# Side-chain replacements in a minibinder against a DUF3219 protein

The target was a DUF3219 family protein from Bacillaceae.

Target sequence: MGKTVALNELTIDADEVELSKAEVGGQSRYQLKLAFKVTHKDYHDVTVELYKNDFLVKVEGAEFHAEIQHYATSVTNLYEEGAVGDFSLTLIEKSN

Starting binder sequence: NNPGKRYIFVVTLEPMTIRELERAIKETKRAMRENGIPSDEIEIMMRLAEKNLRKLRREVGDEGKKVKAFKPRLIIEDLNQ

Folding the sequences together gives this model.
């Protein structure tokens, strides 16, 4: 059973969730790593949210604003009907 | 489609010039085509970087200035090595 993460209006059932603190410019900031699966059909909605690059994150009782640090997705079977793409997403809390 | 290889599309937010982003986009699209990725999938995967390029061209007048941009890259892993 996965863990639910909200990114703005998008709800993700993630296979892996790691919420931690990172030192950025002398400040302690949330860093969120998540891995989840995206169907061929849902790539558009995920892509639309990603390029906003401005997220209100709700996870494990924490709520913070974040931006993308990086993401990766597999390509080898994305064009196949019924294919499931793997997404790896790292978000970092925005500075004030 | 190369048997025994895995393709991972990566986007990283990092400082670069508009010219550097244009080159990264062109090179990544070429690599995808050379490895048999269909054009409609290339469009979907590259959408974030290409929209970012269009936004930066509108908002940044100095093409030599480094700005945070979504740098795309295709990683090819050899599964048999």
């Amino acid at each position: 059973m996965g863990k639910t993460v909200a990114l703005n209006e998008l709800t993700i059932d993630a296979d892996e969730v790691e919420l931690s603190k990172a030192e950025v410019g002398g400040q302690s900031r949330y860093q969120l790593k998540l891995a989840f699966k995206v169907t061929h059909k849902d790539y558009h909605d995920v892509t639309v949210e990603l390029y906003k690059n401005d997220f209100l994150v709700k996870v494990e009782g924490a709520e913070f604003h974040a931006e993308i640090q990086h993401y990766a997705t597999s390509v080898t079977n994305l064009y196949e009907e019924g294919a499931v793409g793997d997404f790896s997403l790292t978000l970092i809390e925005k500075s004030n | 489609n190369n048997p025994g290889k895995r393709y991972i599309f990566v986007v990283t937010l990092e400082p670069m010039t508009i010219r550097e982003l244009e080159r990264a986009i062109k090179e990544t699209k070429r690599a995808m085509r050379e490895n048999g990725i269909p054009s409609d999938e290339i469009e979907i995967m590259m959408r974030l970087a290409e929209k970012n390029l269009r936004k930066l061209r509108r908002e940044v007048g100095d093409e030599g200035k480094k700005v945070k941009a979504f740098k795309p890259r295709l990683i090819i892993e050899d599964l048999n090595q």

All structures and binding outcomes described here were predicted by computation rather than measured.

## Mutant 1: Phe9→Asn

In predicted binding, the Phe9→Asn mutant was impaired relative to the starting design, which remained the reference. Phe9, in the binder's first strand, had lain against target Thr73 and shared a backbone hydrogen bond with it. With asparagine, the complex could not be modelled reliably, suggesting that a small polar side chain was a poor substitute for the ring.

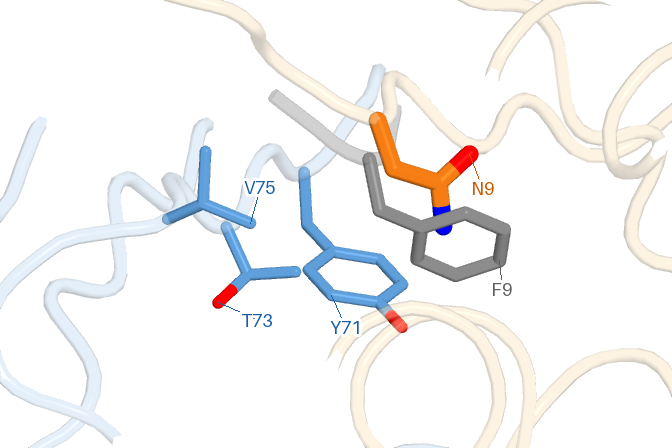
Phe9→Asn near target Tyr71, Thr73 and Val75, with the old side chain gray, the new one orange and target residues blue. Dashes in these pictures mark polar contacts in a single prediction; the text counts only contacts that most of the models share.

## Mutant 2: Lys51→Arg

The Lys51→Arg replacement was neutral with respect to predicted affinity and was not kept. Both long, positively charged side chains reached from the binder's second helix to target Tyr51. Binder Glu41 lost its hydrogen bond to the backbone of target Tyr79 at no evident cost.

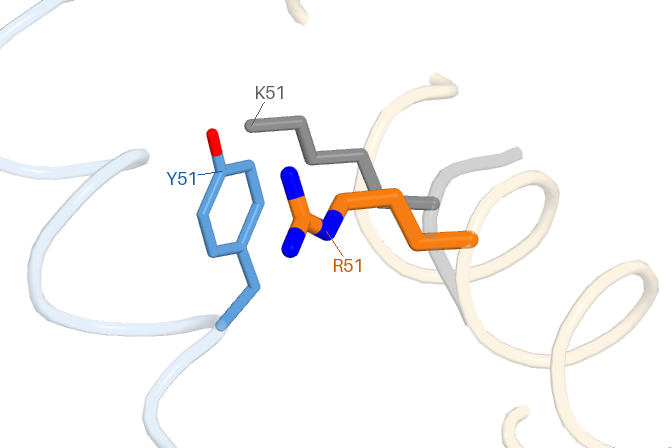
Lys51→Arg beside target Tyr51.

## Mutant 3: Val11→Leu

For Val11→Leu, the prediction was that binding improved greatly, and this mutant became the reference. Leucine preserved the first strand's backbone hydrogen bond and packing with target Tyr71 while also reaching target Tyr51. Its extra carbon probably helped fill the space between the two rings. Neighboring binder residues gained contacts with target Gln69 and His70, although the second helix lost some, including a hydrogen bond to target His44.

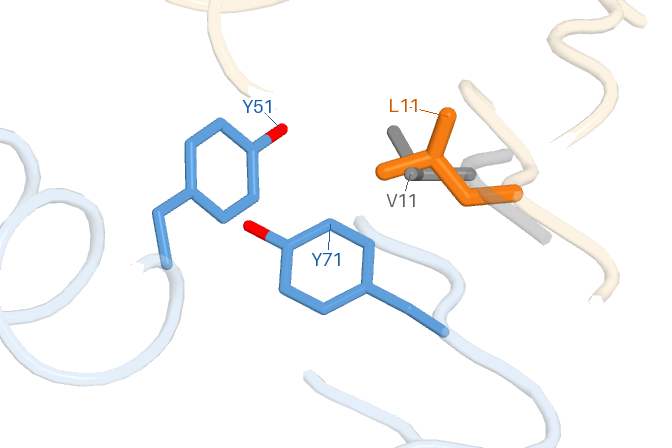
Val11→Leu with target Tyr51 and Tyr71.

## Mutant 4: Arg6→Leu

In modelled binding, the Arg6→Leu mutant was severely impaired. In the reference, Arg6 of the binder's first strand formed a hydrogen bond with target Ser74 and a salt bridge with target Asp86. Leucine could supply neither, which may explain why no dependable bound arrangement emerged.

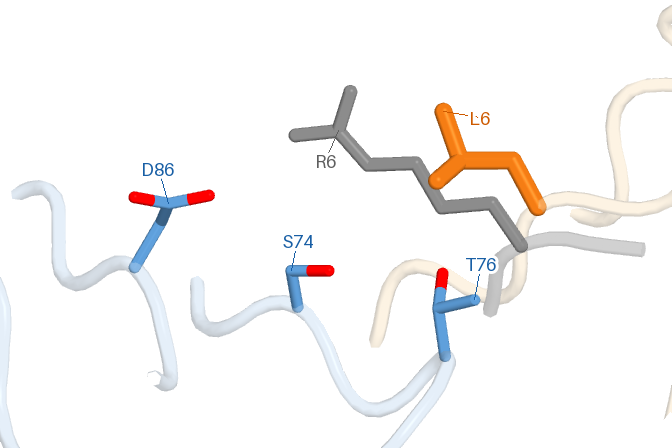
Arg6→Leu laid onto the reference pose, with target Ser74, Thr76 and Asp86.

## Mutant 5: Leu13→Glu

The Leu13→Glu replacement sharply reduced predicted affinity. This first-strand position kept its backbone hydrogen bond to target Gln69 but no longer packed against that residue. The new carboxylate also lay near target Glu67, so repulsion between like charges probably added to the penalty.

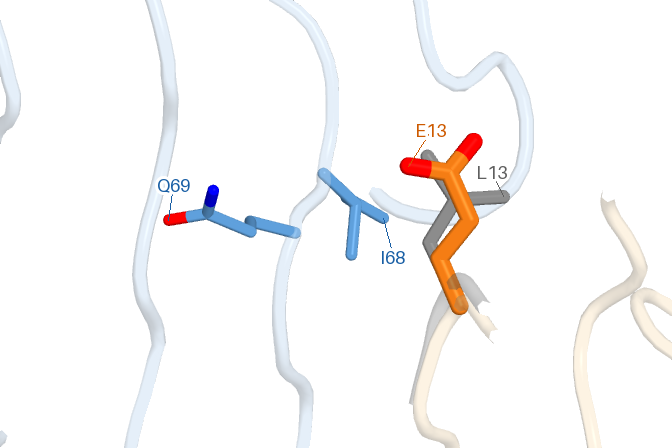
Leu13→Glu alongside target Ile68 and Gln69.

## Mutant 6: Ile44→Phe

The computed result for Ile44→Phe was that binding improved, and the replacement joined Leu11 in the reference. From the binder's second helix, isoleucine had touched target His44, whereas phenylalanine extended across Thr47 and Val48 as well. The broad ring appeared to cover the target helix more fully. Elsewhere, a hydrogen bond from binder Thr12 took the place of packing around target His70.

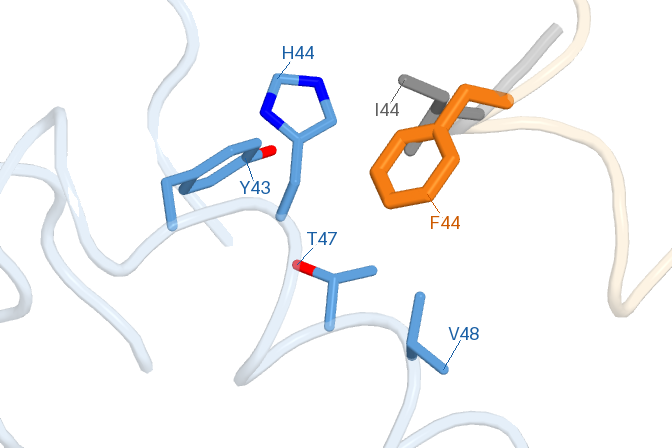
Ile44→Phe facing target Tyr43, His44, Thr47 and Val48.

## Mutant 7: Phe44→Glu

As a binder, the Phe44→Glu mutant was predicted to be greatly impaired. Glutamate made hydrogen bonds with target His44 and Tyr51, the latter involving backbone, but the ring's packing disappeared, as did the bond from binder Glu41 to target His44. Polar contacts apparently could not repay the loss of nonpolar coverage.

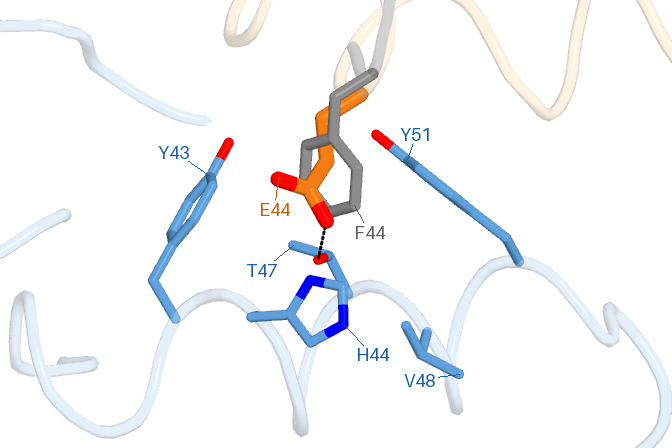
Phe44→Glu among target His44, Thr47, Val48 and Tyr51.

## Mutant 8: Arg47→Tyr

The Arg47→Tyr replacement had little effect on computed affinity, so arginine stayed. Either side chain at this second-helix position rested against target Tyr51, suggesting that the contact did not depend on a positive charge.

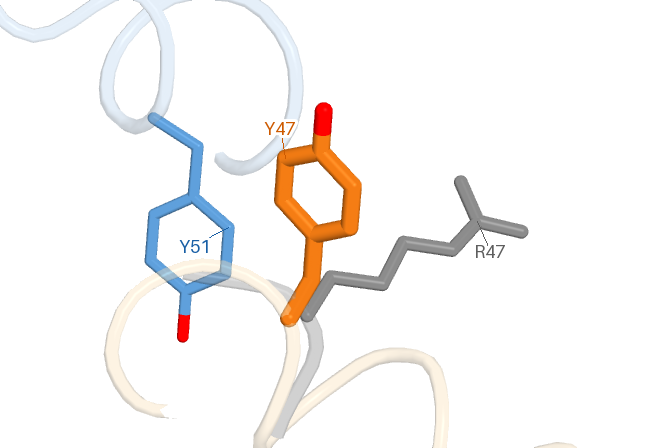
Arg47→Tyr next to target Tyr51.

## Mutant 9: Met45→Trp

With Met45→Trp, predicted binding deteriorated markedly. Met45, in the binder's second helix, had contacted target Val75 and made a backbone hydrogen bond to target Tyr51; tryptophan met target Thr47 instead. The binder's first strand also lost its salt bridge to target Asp86 and hydrogen bonds to target Gln69 and His70. The bulky indole probably could not fit without disturbing the wider interface.

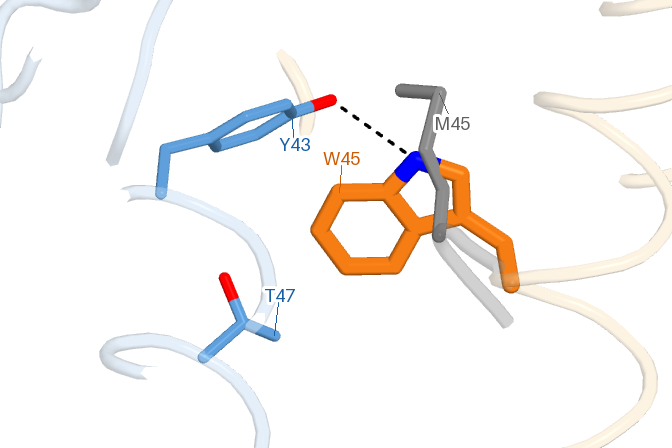
Met45→Trp near target Tyr43 and Thr47, with the reference binder laid onto the new pose.

## Mutant 10: Ile8→Met

In predicted binding, the Ile8→Met mutant was essentially unchanged, and it was set aside. Ile8, in the binder's first strand, only grazed target Ala72, Thr73 and Ser74. Methionine lay more closely against the last two, but the added contact brought no clear benefit.

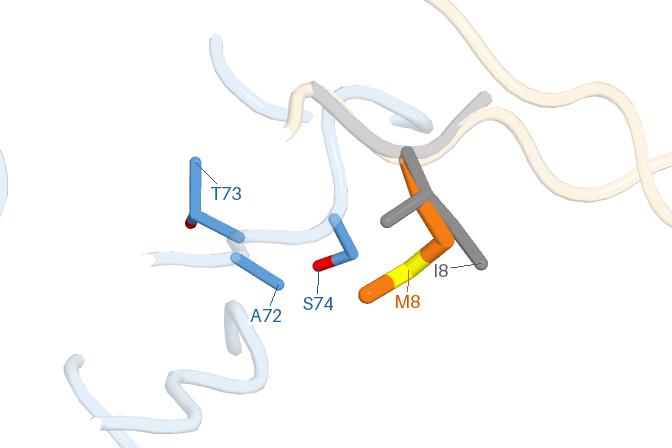
Ile8→Met beside target Ala72, Thr73 and Ser74.

## Mutant 11: Phe70→Leu

The Phe70→Leu replacement enhanced predicted affinity and entered the reference alongside Leu11 and Phe44. Phe70, in the binder's second strand, had pressed against target Asn53 and Ile68. The smaller leucine scarcely reached them, while binder Leu48 gained contact with target Asn53. Removing the ring may have relieved crowding, although the contacts alone did not establish this.

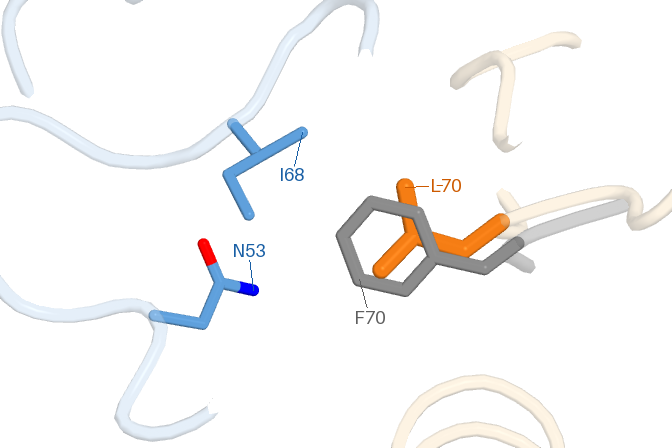
Phe70→Leu with target Asn53 and Ile68.

## Mutant 12: Leu48→Pro

For Leu48→Pro, the prediction was that binding deteriorated. Proline retained leucine's contact with target Tyr51 but not with Asn53, and binder Leu11 and Arg47 both lost their packing against that tyrosine. Lacking an amide hydrogen, proline may have distorted the binder's second helix, in which it sat.

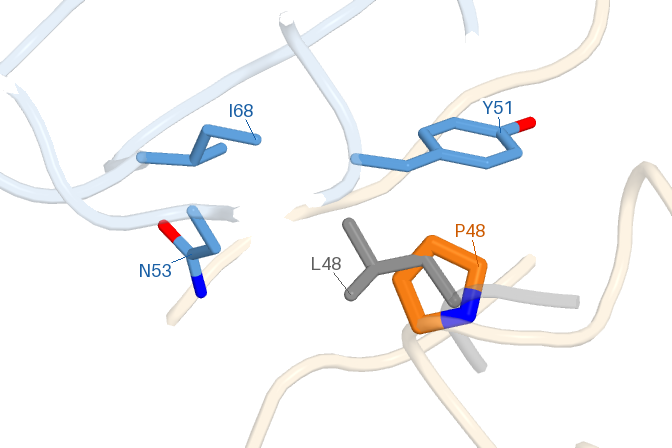
Leu48→Pro near target Tyr51, Asn53 and Ile68.

## Mutant 13: Phe9→Met

In computed binding, the Phe9→Met mutant was strongly impaired. Methionine kept the packing with target Tyr71 and the backbone bond to target Thr73, and even added packing there, so its own contacts did not explain the decline. Elsewhere, amid some gains, binder Leu11, Glu41 and Phe44 lost interactions with target Tyr51, His44 and Thr47, respectively. Together with the asparagine mutant, this suggested that a rigid ring supported the surrounding interface.

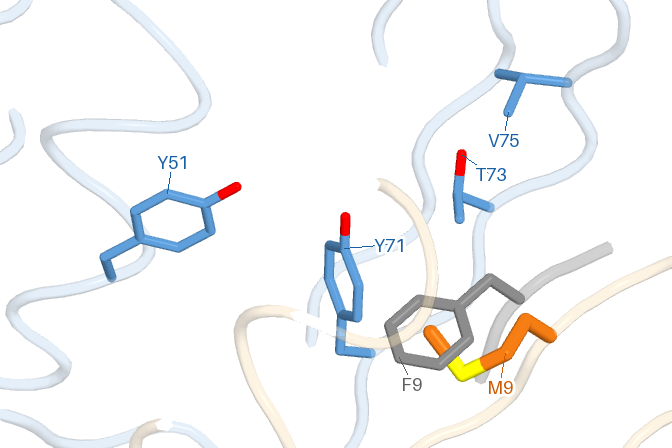
Phe9→Met among target Tyr51, Tyr71, Thr73 and Val75.

## Mutant 14: Pro38→Leu

The Pro38→Leu replacement greatly reduced modelled affinity. In this binder loop, proline only brushed target Tyr79, and leucine made similarly faint contact with target Leu78 and Tyr79. However, the binder shifted, and its first strand lost hydrogen bonds to target Gln69 and His70. Proline's rigidity may have helped set the binding orientation.

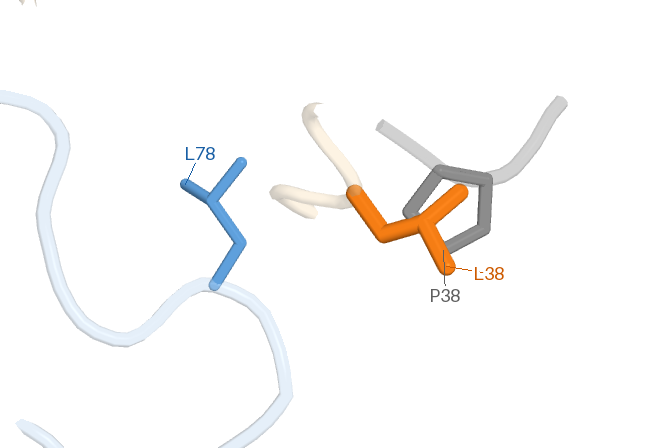
Pro38→Leu near target Leu78, with the reference binder laid onto the new pose.

## Mutant 15: Tyr7→Gly

With Tyr7→Gly, predicted binding held steady, and the reference was retained. This first-strand residue engaged target Val75 through a hydrogen bond between backbones. Glycine made the same bond, which probably explains why the ring was dispensable.

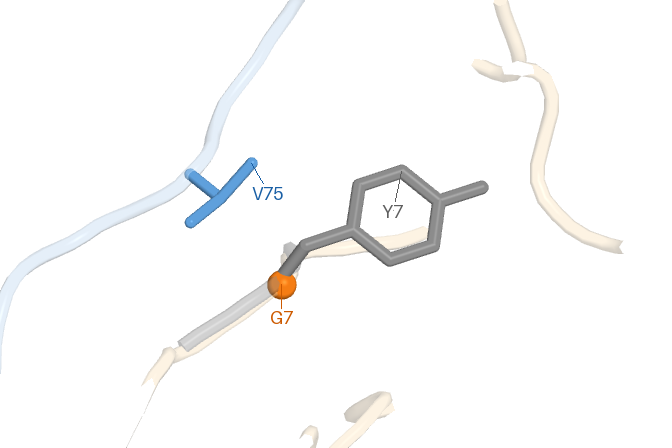
Tyr7→Gly opposite target Val75.

## Mutant 16: Ile8→Val

In expected binding, the Ile8→Val mutant was about the same as the reference and was not adopted. Valine settled against target Ser74, whereas isoleucine had skimmed target residues Ala72 through Val75. As with methionine, this strand position seemed tolerant of different nonpolar shapes.

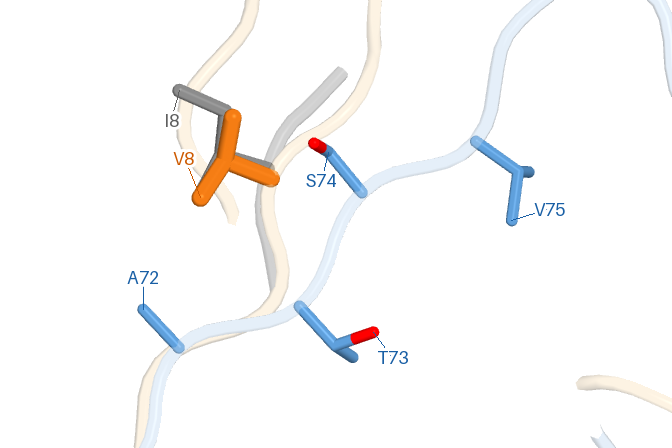
Ile8→Val alongside target Ala72, Thr73, Ser74 and Val75.

## Mutant 17: Leu13→Met

The Leu13→Met replacement was neutral for predicted affinity, so leucine stayed. Methionine preserved both the backbone bond and the packing with target Gln69, although binder Glu41 lost its hydrogen bond to target His44. The contrast with glutamate suggested that an uncharged, nonpolar side chain suited this site.

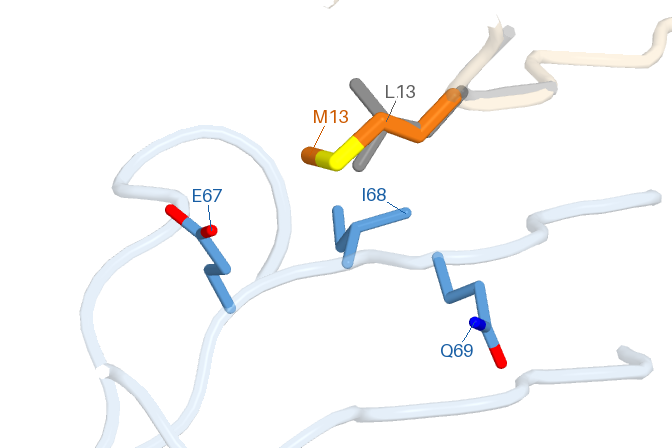
Leu13→Met beside target Glu67, Ile68 and Gln69.

## Mutant 18: Phe9→Tyr

The computed result for Phe9→Tyr was that binding held steady, and phenylalanine was kept. Tyrosine maintained the packing with target Tyr71 and the backbone bond to target Thr73, consistent with an aromatic preference. Binder Leu11 and Glu41 lost the same contacts as in Phe9→Met, so those losses alone were unlikely to explain that mutant's decline.

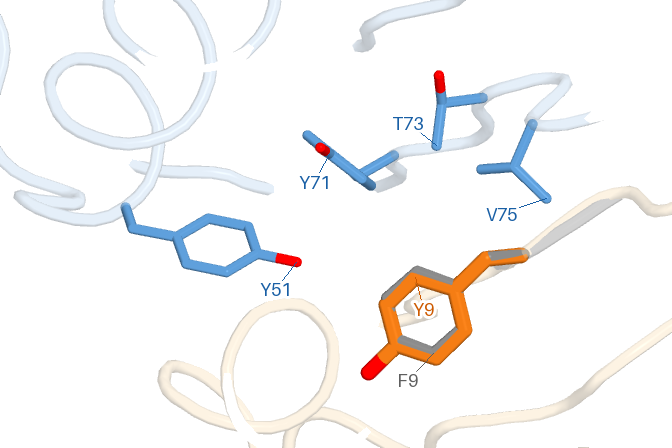
Phe9→Tyr among target Tyr51, Tyr71, Thr73 and Val75.

## Mutant 19: Asn1→Thr

In predicted binding, the Asn1→Thr mutant was effectively unchanged, and it was not carried forward. Neither residue, at the binder's amino terminus, made lasting contact with the target.

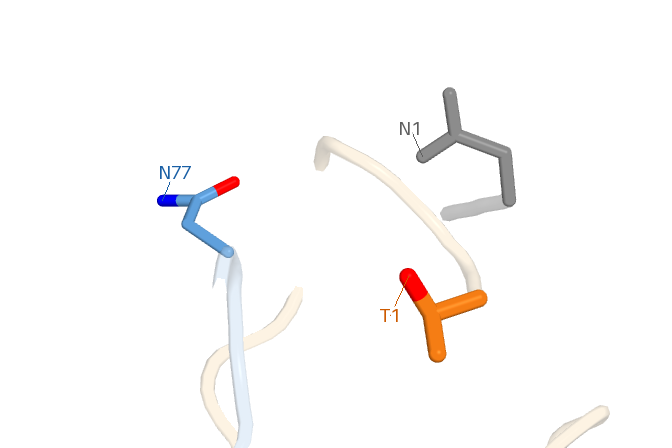
Asn1→Thr shown with target Asn77.

## What the predictions favored

The best design carried Val11→Leu + Ile44→Phe + Phe70→Leu and was predicted to bind far better than the starting design.

Final binder sequence: NNPGKRYIFVLTLEPMTIRELERAIKETKRAMRENGIPSDEIEFMMRLAEKNLRKLRREVGDEGKKVKALKPRLIIEDLNQ

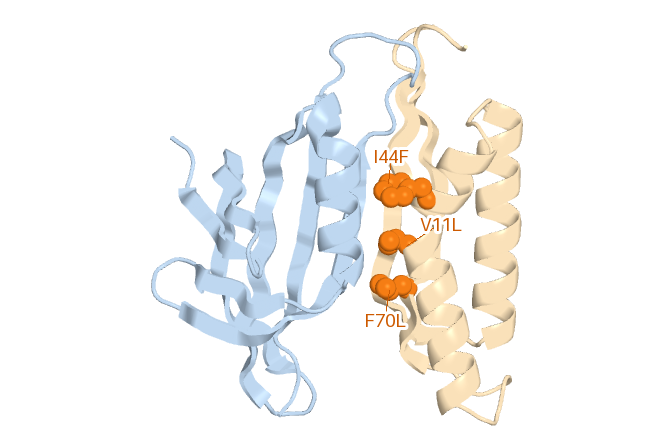
The final complex, with the target pale blue, the binder pale orange and side chains differing from the start as orange spheres.

The predictions favored a binder strand whose positions 7, 9, 11 and 13 paired with the backbone of target Val75, Thr73, Tyr71 and Gln69. Along it, they preferred an aromatic ring at 9, leucine at 11 to reach target Tyr51 and Tyr71, and leucine or methionine at 13. Arginine was favored over leucine at 6, although its salt bridge to target Asp86 was not among the final model's main contacts.

The binder's second helix supplied the other half of the interface, with Phe44 covering target His44, Thr47 and Val48, Met45 meeting target Val75, and Leu48 lying against target Tyr51 and Asn53. Binder Pro38 and Leu70 seemed to help indirectly, while positions 1, 7, 8, 47 and 51 tolerated the replacements tried.

The predictions disfavored negative charge at binder positions 13 and 44, loss of the ring at 9, tryptophan's bulk at 45, proline in the helix at 48, and leucine in place of the loop proline at 38.